# Mutating a nanobody against Fumarase D

## The starting design

The target was Fumarase D from Enterobacteriaceae, and the binder was a nanobody (VHH).

Target sequence: MTNKAKQDEELYQEMCRVVGKVVLEMRDLGQEPKHVVIAGLLRTSLANKNIKRSELTTQAMERVVKALAPTQ

Starting nanobody: QVQLQESGGGLVQPGGSLRLSCAASGSISGIYSMGWYRQAPGKQREPVAISTDDGIAFYAEPVKGRFTISRDNAQNKVYLQMNSLKPEDTAVYYCWLRDRITGRESWGQGTQVTVSS

Backbone model:
Amino acid sequence: MTNKAKQDEELYQEMCRVVGKVVLEMRDLGQEPKHVVIAGLLRTSLANKNIKRSELTTQAMERVVKALAPTQ
Amino acid sequence: QVQLQESGGGLVQPGGSLRLSCAASGSISGIYSMGWYRQAPGKQREPVAISTDDGIAFYAEPVKGRFTISRDNAQNKVYLQMNSLKPEDTAVYYCWLRDRITGRESWGQGTQVTVSS
């Protein structure tokens, strides 16, 4: 596996982990995991500068927001 | 065993602000959600704001835009900044922690928030 391919896989796995964590938490709270809600939650969390995250997690969250945001 | 201690509650006028803090101590390891629930007189305890271990935040609809949750994982603390407070925010606020693998929950003793003229 090339170095780039390894990095892409790590990023994609982290994206899946982020979405899964959000969906599981939303289910526990009785909320429906609509894609615009997930994107909004992540966008709000990214804007909170009091939260320390790894670069990988930050990049994954940013990619998930882009993937789930309305195209228009 | 995880123990939770709240602070920062009090009496405040409508439109005012309060900042709640909660410190977790004991055997704290693994993946935890932390946050705040509240219980008003005559009502059931309800979630207010919850943060995952990596800071993804969930807010109850009545508090969106007014309340902000934050975490300090190095100190095992969670905070709730409450702005633009309304009388309907009057409740006992409980710090809460849930181990995401085992499902075990820990609760603080609660801190009173009263919003009144």
């Amino acid at each position: 596996m090339t170095n780039k391919a390894k990095q892409d896989e790590e990023l994609y796995q982290e994206m899946c982990r982020v979405v899964g964590k959000v969906v599981l938490e939303m289910r526990d709270l009785g909320q429906e995991p609509k894609h615009v809600v997930i994107a909004g939650l992540l966008r709000t969390s990214l804007a909170n500068k009091n939260i320390k995250r790894s670069e990988l997690t930050t990049q994954a969250m940013e990619r998930v927001v882009k993937a789930l945001a309305p195209t228009q | 065993q995880v123990q939770l201690q709240e602070s920062g509650g009090g009496l405040v006028q409508p439109g005012g602000s309060l900042r709640l803090s909660c410190a977790a101590s004991g055997s704290i390891s693994g993946i935890y959600s932390m946050g705040w629930y509240r219980q008003a007189p005559g009502k059931q305890r309800e979630p207010v704001a919850i943060s995952t271990d990596d800071g993804i935040a969930f807010y109850a609809e009545p508090v969106k835009g007014r309340f902000t949750i934050s975490r300090d994982n190095a100190q095992n603390k969670v905070y709730l900044q409450m702005n633009s407070l309304k009388p309907e925010d009057t409740a006992v606020y409980y710090c809460w922690l849930r181990d995401r693998i085992t499902g075990r929950e820990s609760w603080g003793q609660g801190t009173q928030v009263t919003v009144s003229s």

Every structure and outcome here came from computation, and none was measured in an assay. Residues were numbered sequentially along each chain, not by an antibody scheme.

The nanobody sat against the target's helices mainly through CDR2. Its Ile50, Ile56 and Phe58 covered a hydrophobic patch made of target Val22, Met26, Leu29, Leu41, Leu42 and Met61. Complementary charges lay alongside: binder Asp53 and Asp54 paired with target Lys21, Asp54 also reached target Arg17, and CDR3 residues Arg98 and Arg100 faced the target's acidic Glu25 and Asp28. Binder Ser33, in CDR1, hydrogen-bonded to the same Glu25.

This design was the first reference, meaning the best design so far, from which each variant was made and against which it was judged.

## 1. A57S

A57S left predicted binding about the same. Binder Ala57, in CDR2, had a backbone hydrogen bond to target Ser45, and serine kept it while adding a side-chain bond to that residue. Contacts also appeared elsewhere, including binder Tyr59 with target Asn48, but binder Ile56 lost touch with target Val22 and Leu42. The gains and losses may have cancelled, and Ala57 stayed.

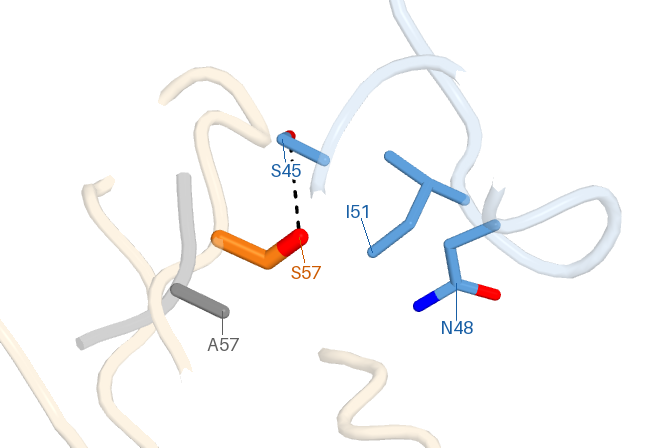
A57S is shown near target Ser45, Asn48 and Ile51, with the old side chain gray, the new one orange and target residues blue. Here and below, any dashes link polar atoms that lie close in one sampled model; a bond that most other predictions lack is treated as absent in the text.

## 2. T52I/R100N

The T52I/R100N variant was predicted to bind worse. In the reference, CDR2 Thr52 rested against target Lys21, and CDR3 Arg100 formed salt bridges with target Glu25 and Asp28. The variant could not be placed reliably. A short, neutral asparagine could not replace those bridges, and isoleucine may have crowded the lysine, but the effects were not separated. Neither mutation was kept.

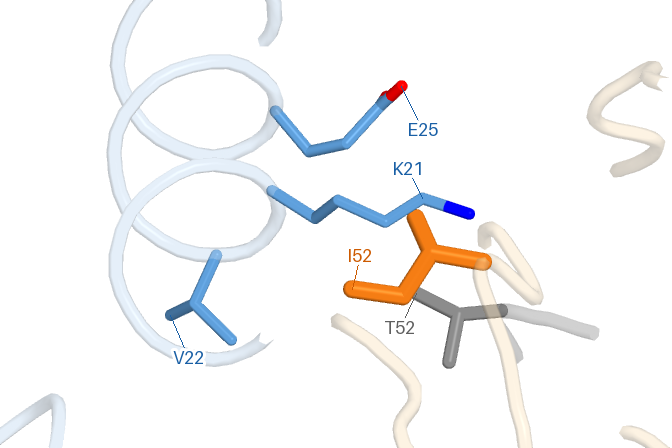
T52I is shown with target Lys21, Val22 and Glu25.

## 3. D54E

D54E also made predicted binding worse. Binder Asp54 had bridged to target Arg17 and Lys21 while making a backbone hydrogen bond to target Arg53. Glutamate preserved the charge, yet no dependable binding geometry emerged. Its extra methylene may have been too much for this CDR2 turn, and the reference was unchanged.

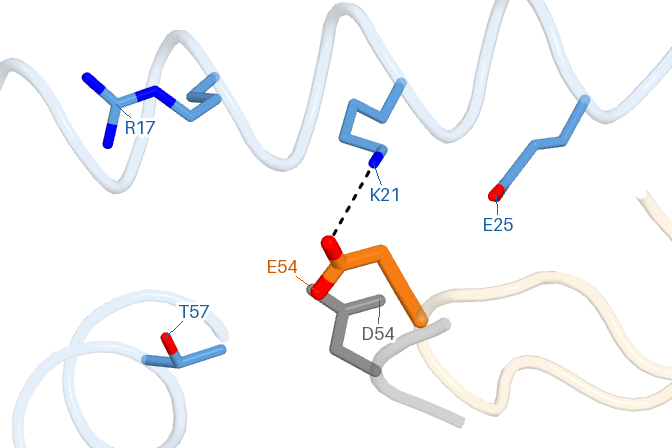
D54E is shown with target Arg17, Lys21, Glu25 and Thr57.

## 4. G55A

With G55A, the nanobody was predicted to bind about as well as before. Alanine retained this CDR2 position's backbone hydrogen bond to target Arg53, although neighboring binder Asp54 lost its own. The added methyl group found no new partner, so it appeared tolerated without being useful. Gly55 remained.

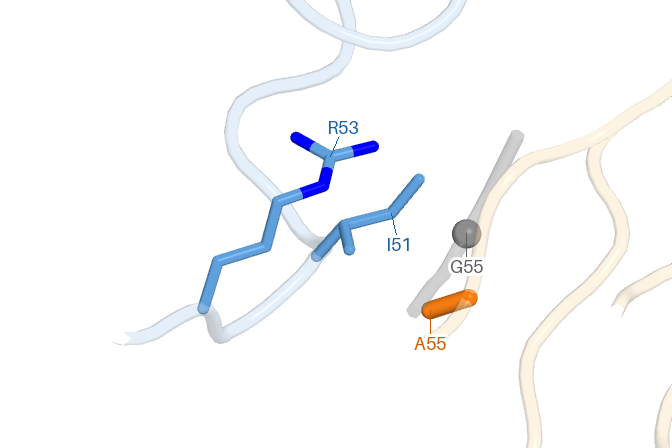
G55A is shown beside target Ile51 and Arg53.

## 5. I50V

I50V was predicted to bind better and became the reference. At the start of CDR2, valine lay against target Glu25 and Leu29 just as isoleucine had, while a backbone hydrogen bond between framework Ile69 and target Asn48 disappeared. The smaller side chain may have fitted the helix more comfortably, but the contacts did not explain the gain.

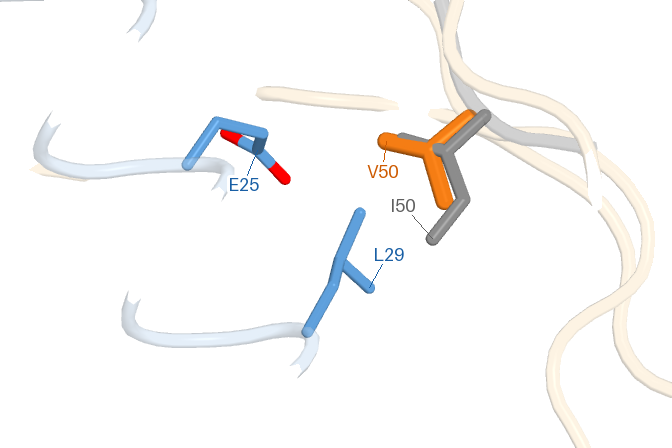
I50V is shown against target Glu25 and Leu29.

## 6. I31D/D54T/R100W

Together, I31D/D54T/R100W gave better predicted binding. In CDR1, Ile31 had made no lasting contact, whereas aspartate formed salt bridges with target Arg17 and Lys21. Binder Asp54 had served those residues but also lay near the like charge of target Glu14. Neutral Thr54 removed that pairing, kept the backbone bond to target Arg53 and touched target Thr57. In CDR3, Trp100 exchanged arginine's salt bridges for packing along target Lys21, Leu24 and Glu25.

Binder Asp53 also gained a bridge to target Arg17. The negative charge may have been better placed, and the broad indole ring may have suited the helix's aliphatic surfaces, though no single mutation could be credited. All three were carried forward.

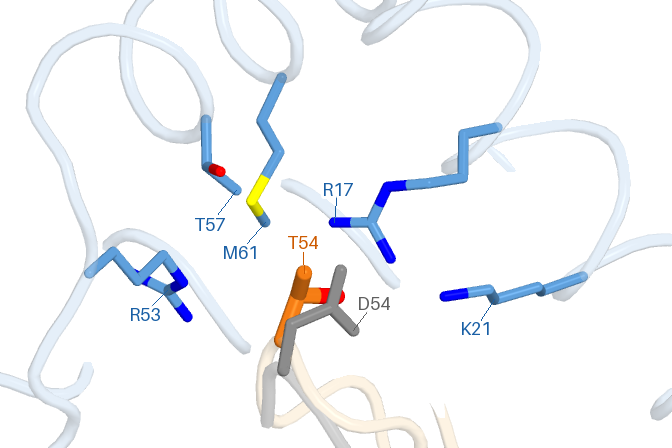
D54T is shown with target Arg17, Lys21, Arg53, Thr57 and Met61.

## 7. F58I

The F58I variant was predicted to bind better still. Binder Phe58, in CDR2, had spanned target Val22, Glu25, Met26, Leu29 and Leu41, and isoleucine kept all but Leu41. Since no contact was added, the benefit may have come from a branched aliphatic shape fitting the patch more easily than a flat ring. Ile58 entered the reference.

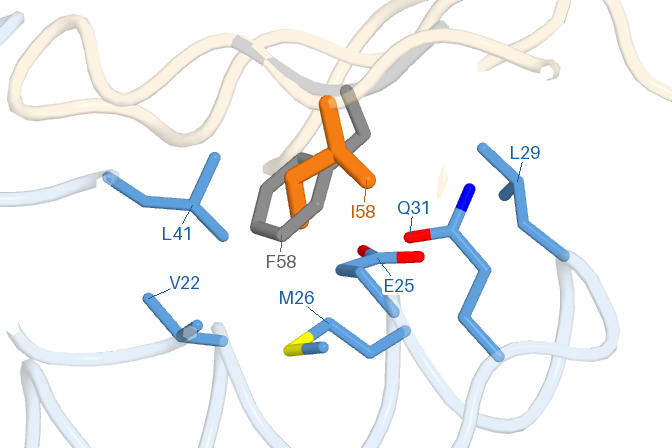
F58I is shown among target Val22, Glu25, Met26, Leu29 and Leu41.

## 8. D31I/I56V

Predicted binding was far worse for D31I/I56V, which was discarded. Restoring binder Ile31 removed the carboxylate that paired with target Arg17 and Lys21. Valine shortened binder residue 56, which had contacted target Val22, Leu42 and Met61. No reliable complex was obtained. With binder Asp54 already replaced, the acid at position 31 may have become important, but this variant could not apportion the loss.

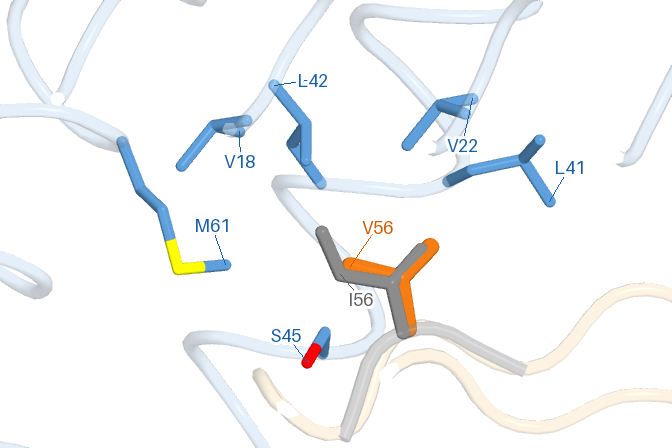
I56V is shown with target Val22, Leu41, Leu42, Ser45 and Met61.

## 9. D31Y/S33N

D31Y/S33N, both in CDR1, was predicted to bind far worse. Tyrosine removed the charge facing target Arg17 and Lys21, and asparagine enlarged the small residue that hydrogen-bonded to target Glu25. The placement was too uncertain to read new contacts. The result again fitted a need for binder Asp31, although Asn33 could have contributed, and the reference stood.

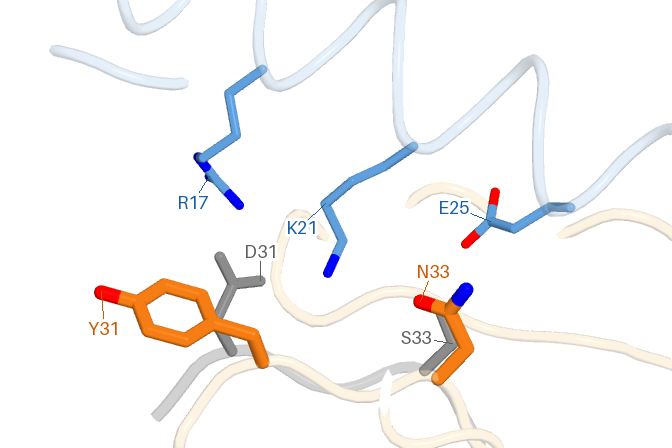
S33N and D31Y are shown with target Arg17, Lys21 and Glu25.

## 10. T52G/I56M

With T52G/I56M, the nanobody was predicted to bind much worse. Binder Thr52 had only grazed target Lys21 and Glu25, and glycine kept just a faint contact with the latter. Binder Met56 still met target Val22 and Leu42 but exchanged Met61 for Leu41. Nearby, binder Ile58 shifted from target Val22 to Leu41.

Glycine may have loosened CDR2, or the long, flexible methionine may have disturbed its seating. Both were dropped.

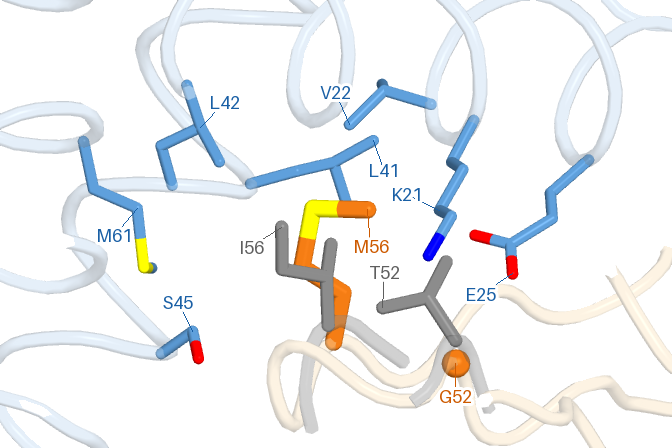
I56M and T52G are shown with target Lys21, Val22, Glu25, Leu41, Leu42 and Met61.

## 11. T52P/I56V

T52P/I56V was predicted to bind better and became the reference. Binder Pro52 settled against target Lys21, which threonine had merely brushed. Binder Val56 contacted target Val22, Leu41 and Leu42 and made a backbone hydrogen bond to target Ser45. It gave up target Met61, but binder Thr54 took over that contact and also bonded to Ser45 through the backbone.

Proline may have fixed the loop in a shape that suited the compact valine, although neither was tested alone. Val56 was evidently acceptable in this setting, which pointed toward Asp31 loss as the likelier problem in variant 8.

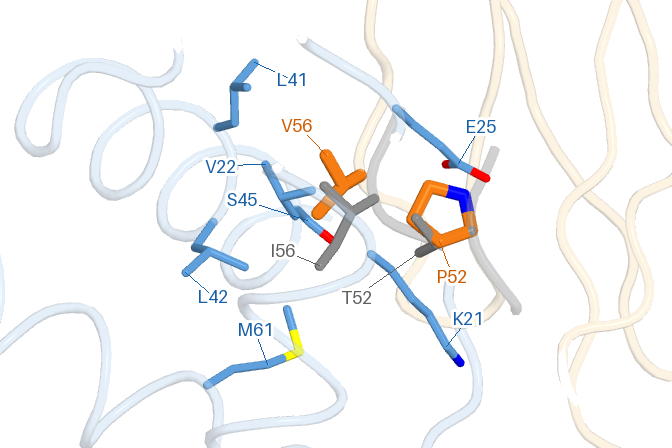
I56V and T52P are shown with target Lys21, Val22, Leu41, Leu42, Ser45 and Met61.

## 12. S33N/G55Y

S33N/G55Y made predicted binding far worse. Binder Asn33 preserved the hydrogen bond to target Glu25. Binder Gly55 had skimmed target Ser45 and Ile51, whereas tyrosine made a backbone bond to Ser45 and leaned on target Ile51 and Thr57.

Meanwhile, binder Thr54 lost its contacts with target Ser45 and Met61, and binder Asp31 no longer packed against target Arg17. The added bulk may have displaced more valuable interactions. Asn33 had now appeared in two poor variants, never alone, so its share remained uncertain. Neither mutation was retained.

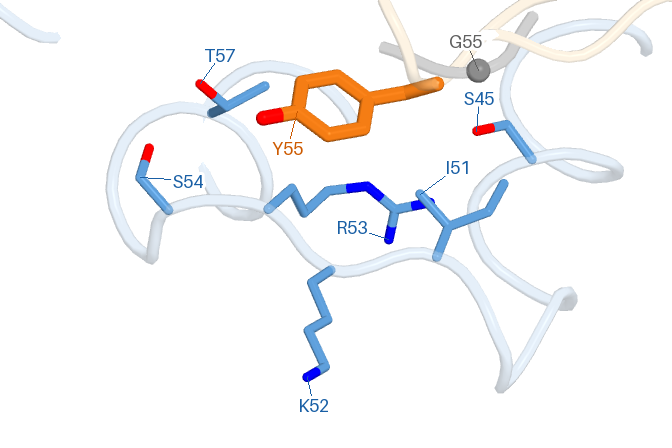
G55Y is shown with target Ser45, Ile51, Lys52, Arg53 and Thr57.

## 13. I101P

I101P made no appreciable difference to predicted binding. Neither isoleucine nor proline at this CDR3 position held a stable contact with the target, which probably explained the tolerance even next to binder Trp100. The reference kept Ile101.

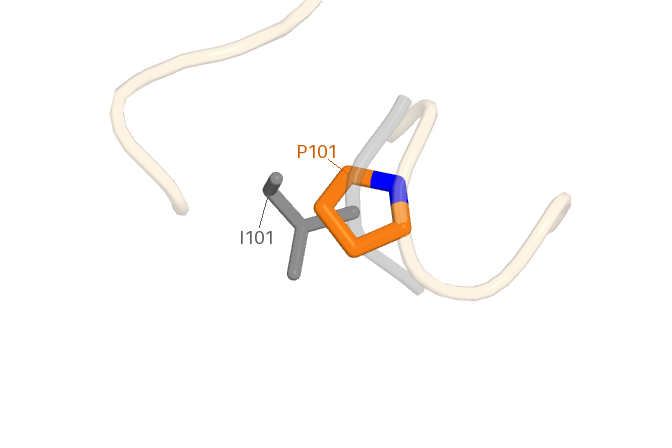
I101P is shown with no target residue close enough to draw.

## 14. T54W/G55T/I58H

The T54W/G55T/I58H variant was predicted to bind far worse and had no convincing placement. Tryptophan replaced the compact binder Thr54, which had contacted target Ser45, Arg53 and Met61. Threonine added a branched side chain to the CDR2 turn, and histidine brought a polar ring to the position facing target Val22, Met26 and Leu29. Crowding, backbone strain and poorer hydrophobic packing were all plausible causes. The variant was set aside.

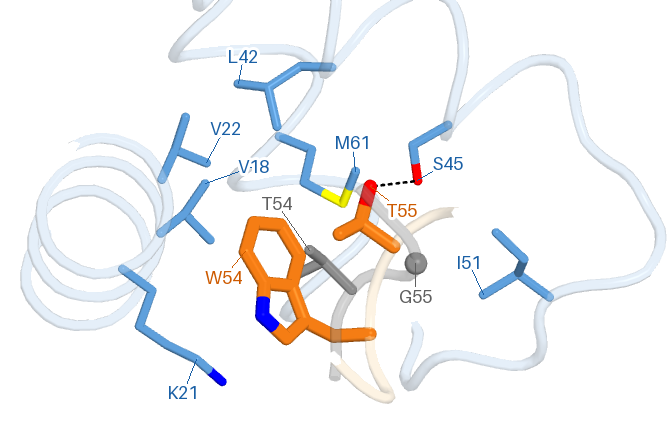
T54W and G55T are shown with target Val18, Lys21, Leu42, Ser45, Ile51 and Met61.

## 15. D31K/S51I/I58E

For D31K/S51I/I58E, predicted binding was again far worse. Binder Lys31 put a positive charge where aspartate had paired with target Arg17 and Lys21. Binder Glu58 put an acid where isoleucine had met the hydrophobic patch and target Glu25. Binder Ser51, only marginally in contact with that glutamate, became a larger isoleucine.

Repulsion and the cost of burying a charge were likely contributors, but there was no trustworthy complex in which to check them. None of the mutations was adopted.

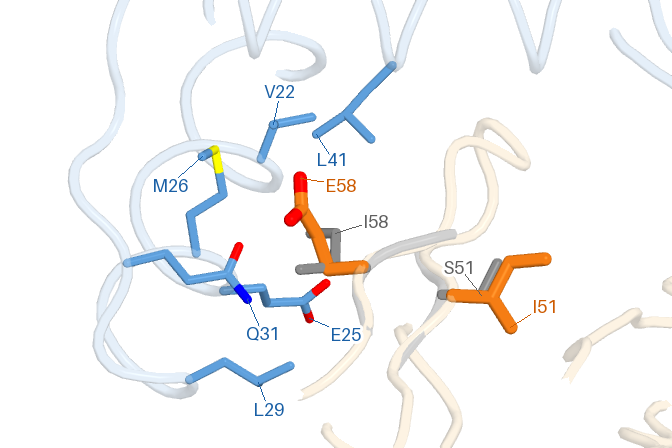
I58E and S51I are shown with target Val22, Glu25, Met26 and Leu29, with the variant laid onto the earlier design's pose.

## 16. I58V

I58V was predicted to bind worse. Binder Val58 still reached target Met26 and Leu29 but lost isoleucine's contacts with target Val22 and Glu25. Binder Thr54 also slipped from target Ser45 and Met61, and binder Arg98 lost a salt bridge to target Glu25. Valine appeared too short to fill this site, so Ile58 stayed.

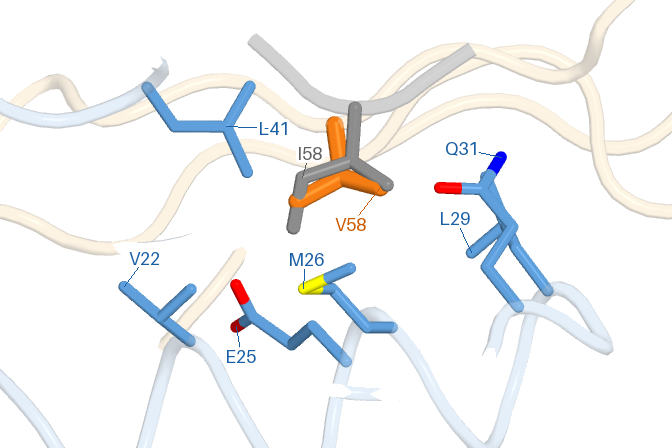
I58V is shown among target Val22, Glu25, Met26, Leu29 and Leu41.

## 17. R104K

Predicted binding was essentially unchanged by R104K. This CDR3 mutation conserved the positive charge, and neither side chain engaged the target consistently. Arg104 was retained.

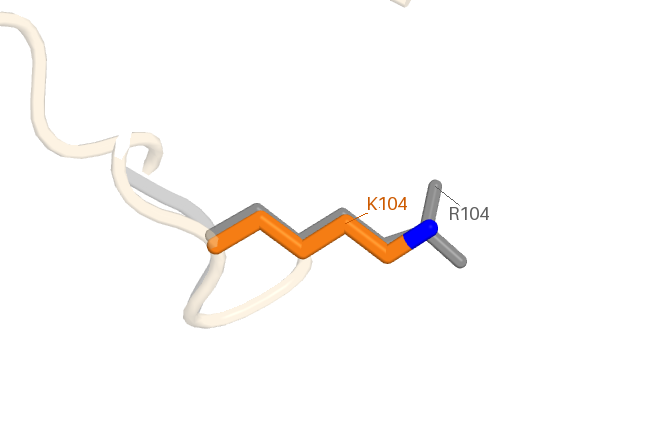
R104K is shown with no target residue near enough to include.

## The final design

The best design was variant 11, carrying I31D/I50V/T52P/D54T/I56V/F58I/R100W. It was predicted to bind far better than the start, with a confidently modelled interface.

Final nanobody: QVQLQESGGGLVQPGGSLRLSCAASGSISGDYSMGWYRQAPGKQREPVAVSPDTGVAIYAEPVKGRFTISRDNAQNKVYLQMNSLKPEDTAVYYCWLRDWITGRESWGQGTQVTVSS

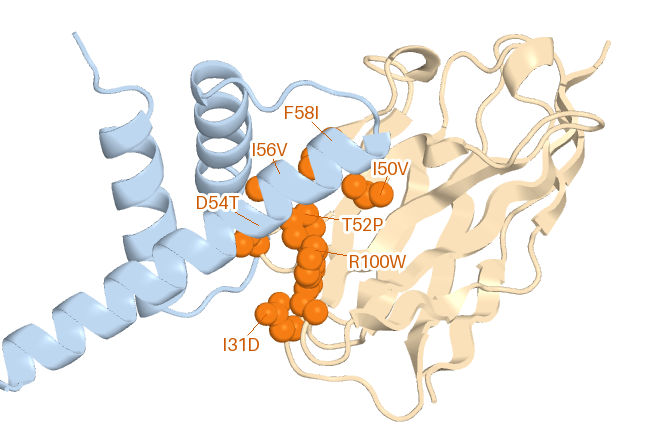
The final complex is shown with the target pale blue, the binder pale orange and side chains that differ from the start as orange spheres.

## What this target wants from a binder

The predictions favored closely sized aliphatic side chains in CDR2 over the target's hydrophobic patch. Binder Val50 lay on target Leu29, binder Val56 on target Val22, Leu41 and Leu42, and binder Ile58 across target Val22, Met26 and Leu29. Single mutations gave the clearest evidence: valine outperformed isoleucine at position 50, while isoleucine outperformed both phenylalanine and valine at 58.

Around that core, they favored binder acids at 31 and 53 facing target Arg17 and Lys21, binder Ser33 bonding to target Glu25, and binder Arg98 pairing with target Glu25 and Asp28. Binder Trp100 covered the helix near target Leu24, and a compact turn of binder Pro52, Thr54 and Gly55 accompanied backbone bonds to target Ser45 and Arg53. These preferences rested mostly on combined mutations or retained contacts and were less certain.

The predictions argued against removing or reversing the charge at binder position 31, placing polar side chains at 58, adding bulk at 54 and 55, or combining glycine at 52 with methionine at 56. Mutations at the noncontacting positions 101 and 104 offered nothing, and new contacts were no guarantee of better predicted binding when they displaced existing ones.